Side-chain preferences at a nanobody interface with a YfbU family protein

A phenylalanine on a helix, set among arginines and glutamates, marked the site examined on the target, a YfbU family protein from Bacillota. The binder was a nanobody (VHH) of 119 residues, and each of its variants was compared with the baseline, meaning the best design up to that step. All structures and changes in binding described here were predicted by computation, and none was measured.

Target sequence: MELTRVERIILANQYRILEALYPEDAESYANNRKALEEGFELHYSELFGSLSENELNSEECREVIEILNLYRALTFSYEELEDKSDLDEYAVMFRGFDLNDEYEGKRVIYARYFINDLDRFEELKYGKSYAECNSHSEMMPKYRRMLDKWQKLGKSFELTKDQIISIVK

Starting nanobody: QVQLQESGGGLVQPGGSLRLSCAASGFTFSKSFMYWVRQAPEKGLEWVSTIFFSGGVAYYKDSVKGRFTVSRDNAKNTLYLQMNSLKPEDAAQYYCATANLDNPLKPYRGQGTQVTVSS

Residues were numbered sequentially along each chain, without an antibody numbering scheme. In the starting model, the helical phenylalanine, F76, was met by T50, F52 and Y59 of the binder's CDR2, while S54 of the same loop hydrogen-bonded to target E80. In CDR1, F33 lay against target R72 and F157, and K31 formed a salt bridge with E158. CDR3 reached target I65, F114 and R120, and the framework met D119 and E122.

The first step examined S to N at position 54, in CDR2, and predicted binding was far weaker than that of the baseline. The serine had hydrogen-bonded to target E80, whereas the asparagine variant could not be placed reliably on the target. An amide may have fitted poorly where a small hydroxyl sat, but without a dependable structure this remained conjecture. Serine was kept.

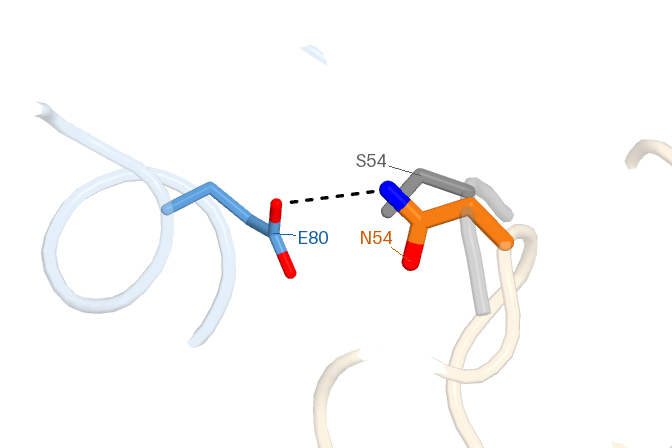
S to N at binder position 54 beside target E80, with the old side chain in gray, the new one in orange and the target in blue. Each close-up shows one of several predicted models, with close polar atoms joined by dashes; some don't hold up in repeat predictions, and the text doesn't count them.

The binder with F to N at position 52, also in CDR2, was predicted to outbind the baseline and took its place. The phenylalanine had rested against target F76 and E80. Asparagine preserved the contact with F76 and made a hydrogen bond to E80, which suggested that an amide was a better neighbour for the carboxylate than a nonpolar ring. Elsewhere, binder Y35 gained packing and a hydrogen bond with target R72.

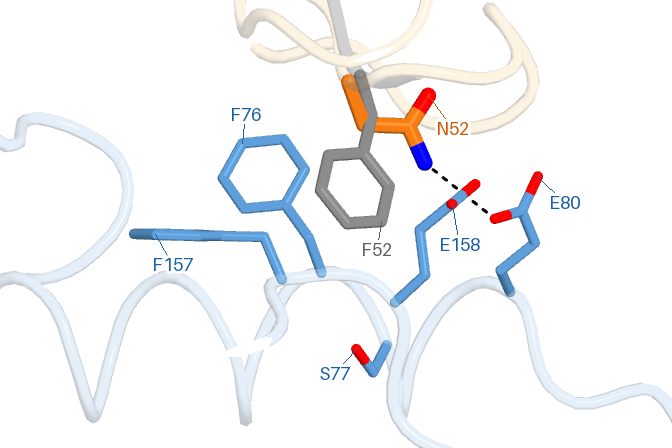
F to N at binder position 52, with target F76, S77, E80, F157 and E158.

In models of the complex, the variant with F to W at position 53 bound about as favorably as the baseline. The larger ring kept this CDR2 residue's contacts with target F157 and E158, extended to F76 and S77, and hydrogen-bonded to E80. Binder Y59 also engaged target E79. The added contacts brought no evident advantage, and phenylalanine stayed.

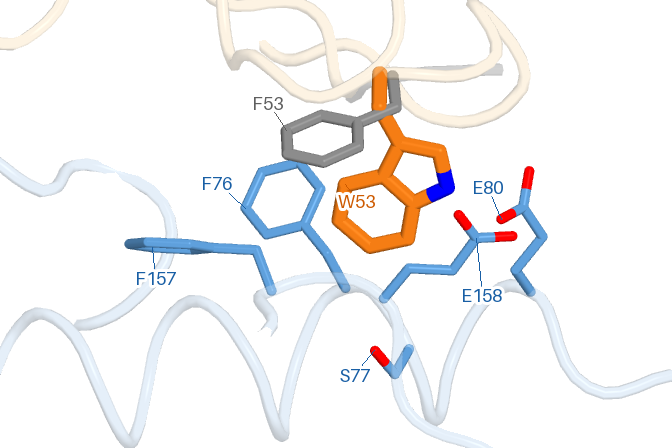
F to W at binder position 53, with target F76, S77, E80, F157 and E158.

Within CDR3, K to P at position 106 increased the predicted affinity and was carried forward. Neither residue made lasting contact with the target, but the surrounding loop became more involved. Binder L101 gained a backbone hydrogen bond to target N69 and packing against F157, and binder L105 gained a backbone hydrogen bond to R120, although framework W47 lost its backbone bond to target D119. Proline restricts the backbone, so it may have held the loop in a shape suited to the site.

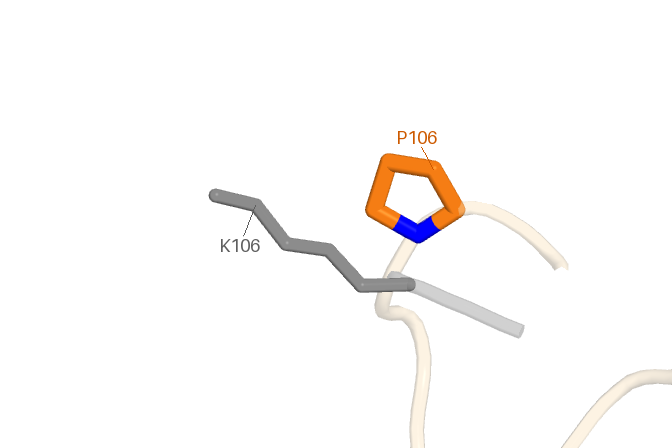
K to P at binder position 106, with no target residue near enough to be drawn.

The next variant carried W in place of F at position 33, in CDR1, and its computed binding was far weaker than that of the baseline. The phenylalanine had been lodged against target R72, F76 and F157. With tryptophan, no credible arrangement of the complex emerged, possibly because the double ring was too large for the space among those side chains. The mutation was discarded.

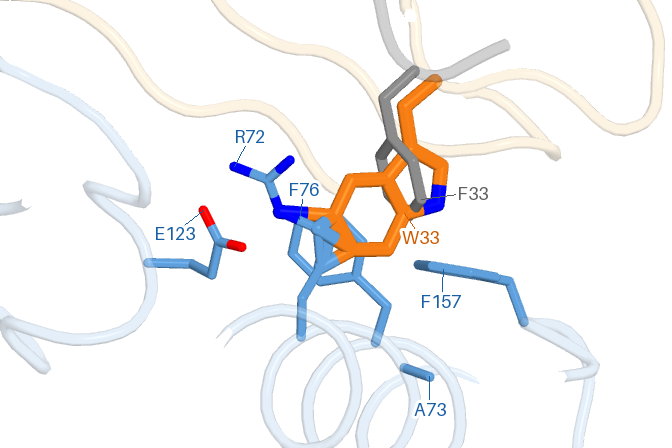
F to W at binder position 33, with target R72, A73, F76, E123 and F157.

A binder combining F to Y at position 33 with V to L at position 57 was predicted to underperform the baseline by a wide margin. Its placement was uncertain, so neither the contacts of F33 nor those of V57, in CDR2, with target F76, E79 and E80 could be followed into the variant. Both mutations enlarged side chains next to F76 and may have crowded it, but their effects could not be separated. Neither was retained.

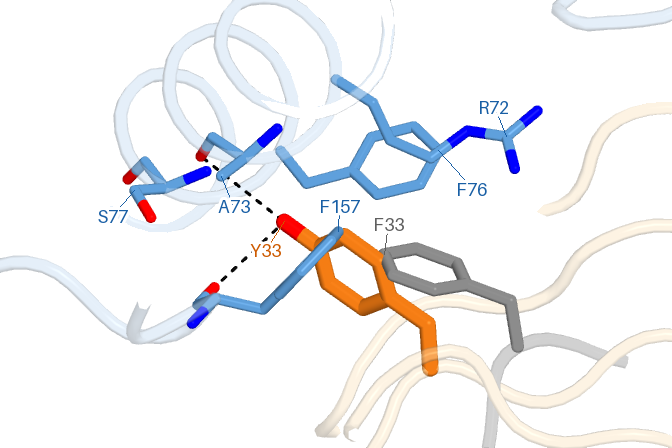
F to Y at binder position 33, with target R72, A73, F76, S77 and F157.

When modelled with the target, the variant with Y to V at position 35, in CDR1, bound less favorably than the baseline and was set aside. The tyrosine had lain against target R72 and hydrogen-bonded to it, while the shorter valine found no consistent partner. Binder P104 also lost its contact with target I65, so the cost may have involved CDR3 as well as the mutated position.

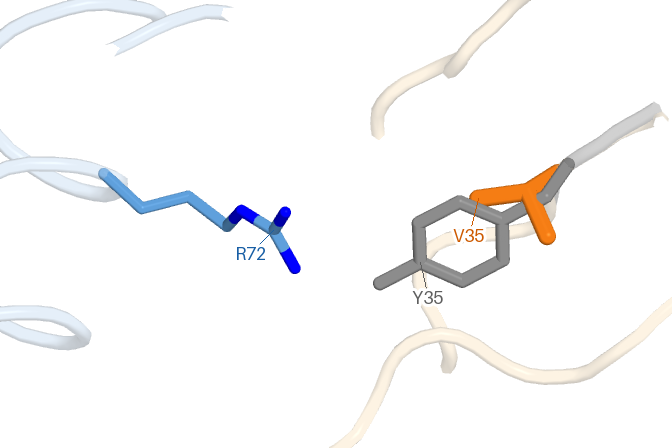
Y to V at binder position 35, beside target R72.

Together, Y to D at position 35 and L to I at position 101 raised the computed affinity, and both entered the baseline. Like valine, aspartate gave up the contacts with target R72. In CDR3, isoleucine stayed against target F157 but lacked the backbone hydrogen bond to N69 in this model, and binder K31 lost its salt bridge to E158. The contacts therefore did not explain the gain. Longer-range attraction between aspartate and R72, or a loop steadied by the branched isoleucine, was plausible, but neither mutation was tested alone.

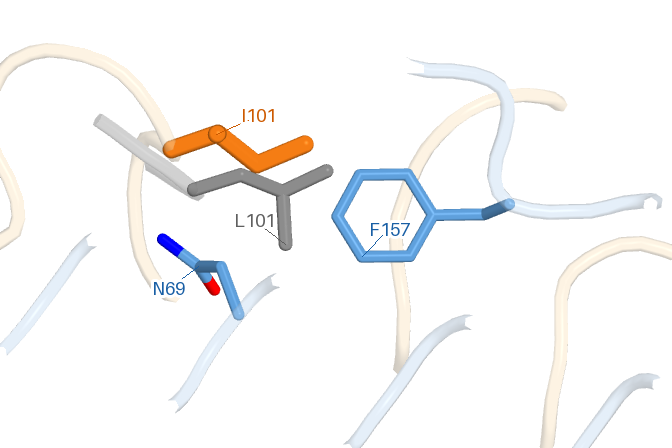
L to I at binder position 101, with target N69 and F157.

The following step assessed Y to I at position 59, in CDR2, and predicted binding was on par with that of the baseline. The tyrosine had touched target T75, F76 and E123, and isoleucine retained F76 and E123. Binder N52 and S54 lost their hydrogen bonds to target E80, and binder F53 parted from E158. New hydrogen bonds, from S54 to target E158 and a backbone one between binder N103 and target R120, may have compensated. Tyrosine remained in place.

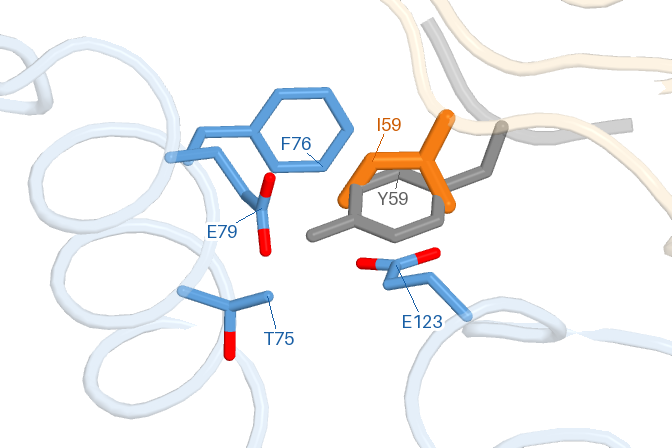
Y to I at binder position 59, with target T75, F76, E79 and E123.

The binder with F to V at position 33 and Y to F at position 59 fell far short of the baseline in predicted binding and was dropped. Valine still touched target R72, F76 and F157, while F59 kept F76 and E123 but lost T75. Isoleucine at position 59 had lost T75 without an overall penalty, so suspicion fell on the valine, which offers much less surface than a ring. The paired mutations could not establish this.

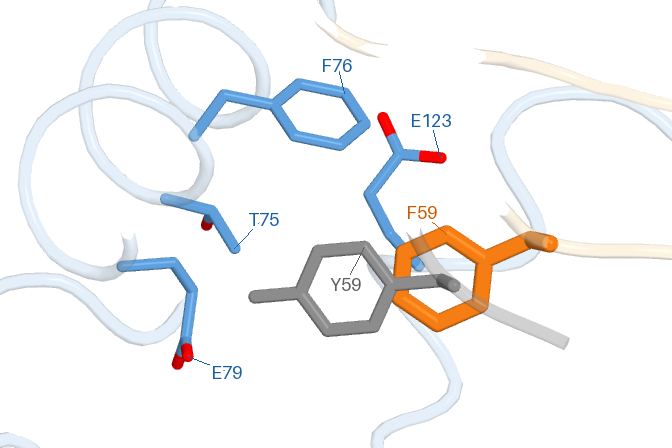
Y to F at binder position 59, with target T75, F76, E79 and E123.

In the calculations, the variant with F to D at position 33 bound far less favorably than the baseline, which was left unchanged. No trustworthy bound structure was obtained. Although target R72 offered an opposite charge, a carboxylate beside F76 and F157 would probably have been costly to strip of water, and it could not have supplied the packing of the ring.

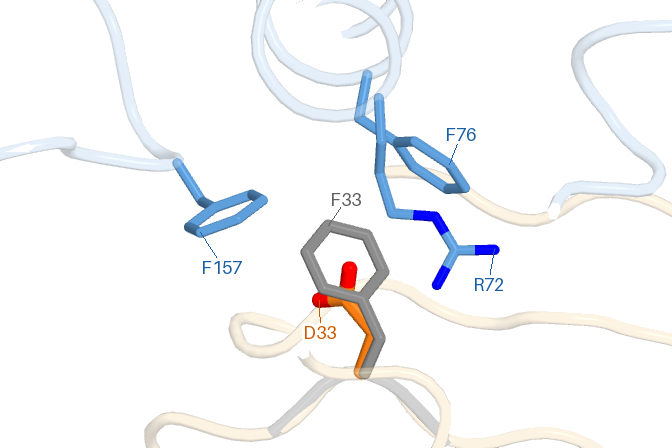
F to D at binder position 33, laid onto the earlier design's pose, with target R72, F76 and F157.

Introducing F to Q at position 33 along with L to Y at position 105 sharply decreased the predicted affinity, and neither was adopted. Glutamine reached the same target residues as phenylalanine, though with a flexible, polar side chain. In CDR3, the leucine had lain against target F114, whereas tyrosine met L118 instead. Binder W47 and K61 gained contacts with target D119, and Y59 traded packing on T75 for a hydrogen bond to E79. Loss of the ring at position 33 was consistent with the earlier results, but the departure from F114 may also have contributed.

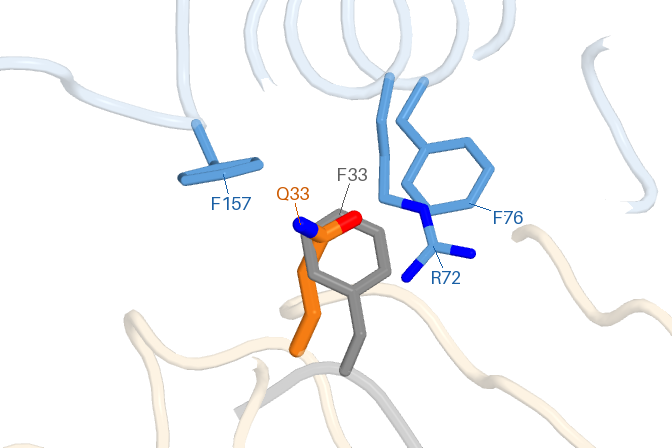
F to Q at binder position 33, with target R72, F76 and F157.

Another step paired F to L at position 53 with S to K at position 54, and computed binding was level with that of the baseline. Leucine held on to target F157 but not E158. Lysine gave up the serine's hydrogen bond to E80 and lay against E158, forming a salt bridge that perhaps offset the losses. Position 54 could thus accept a long side chain in this setting, so neither size nor loss of the E80 bond readily explained the asparagine result. The pair was not carried forward.

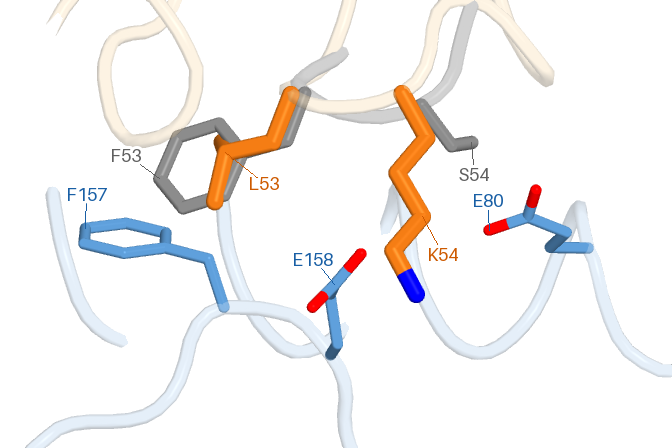
F to L at binder position 53 and S to K at position 54, with target E80, F157 and E158.

The binder with F to M at position 53 was predicted to match the baseline, and phenylalanine was again retained. Methionine covered target F157 and E158 as the ring had, although binder T50 lost contact with target F76 and binder Y59 with T75. Taken with tryptophan and leucine, this suggested that hydrophobic side chains of several shapes could serve here.

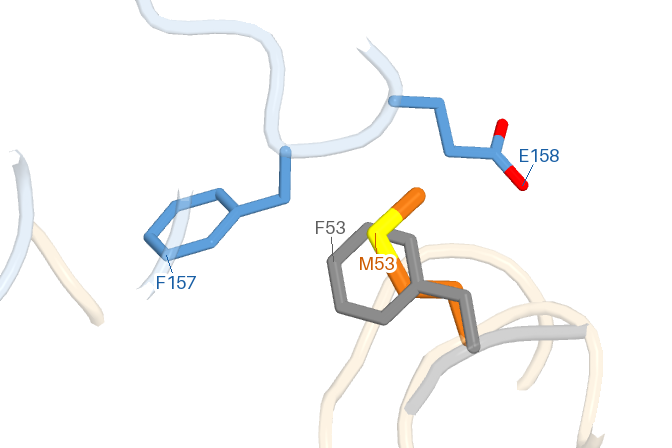
F to M at binder position 53, with target F157 and E158.

In the modelled complex, the variant with P to Y at position 107, in CDR3, bound more favorably than the baseline and replaced it. The proline had only grazed target R120, whereas tyrosine settled against it. An aromatic face pairs well with the flat, positively charged end of arginine, which may account for the improvement. The salt bridge between binder K31 and target E158 also returned.

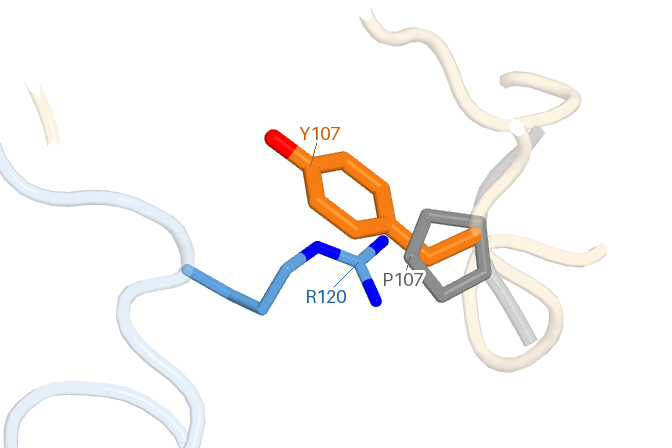
P to Y at binder position 107, beside target R120.

This variant was the best of the series, with far stronger predicted binding than the starting nanobody. It carried Y to D at position 35, F to N at 52, L to I at 101, K to P at 106 and P to Y at 107. Its interface was modelled with confidence and included the backbone hydrogen bond between binder I101 and target N69.

Final nanobody: QVQLQESGGGLVQPGGSLRLSCAASGFTFSKSFMDWVRQAPEKGLEWVSTINFSGGVAYYKDSVKGRFTVSRDNAKNTLYLQMNSLKPEDAAQYYCATANIDNPLPYYRGQGTQVTVSS

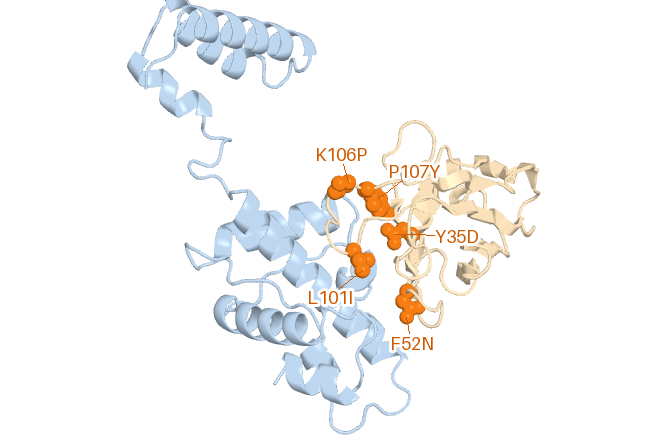
The whole final complex, with the target in pale blue, the binder in pale orange and the side chains that differ from the start as orange spheres.

Overall, the predictions favored a binder with phenylalanine at position 33, against target R72, F76 and F157. In CDR2 they favored a small amide at position 52 that could touch F76 while hydrogen-bonding to E80, with T50, V57 and Y59 completing the packing around F76. In CDR3 they favored proline at 106 and an aromatic ring at 107 against target R120, alongside the retained nonpolar contacts of P104 and L105. Aspartate at 35 and isoleucine at 101 were supported only as a pair. Position 53 accepted several hydrophobic side chains and position 59 accepted isoleucine, in each case without gain.

The predictions argued most strongly against replacing F33, since every variant that did so, alone or with a second mutation, fared far worse. They also disfavored asparagine at 54 and valine at 35. Added contacts alone were a poor guide, as tryptophan at 53 touched more of the target with no computed benefit.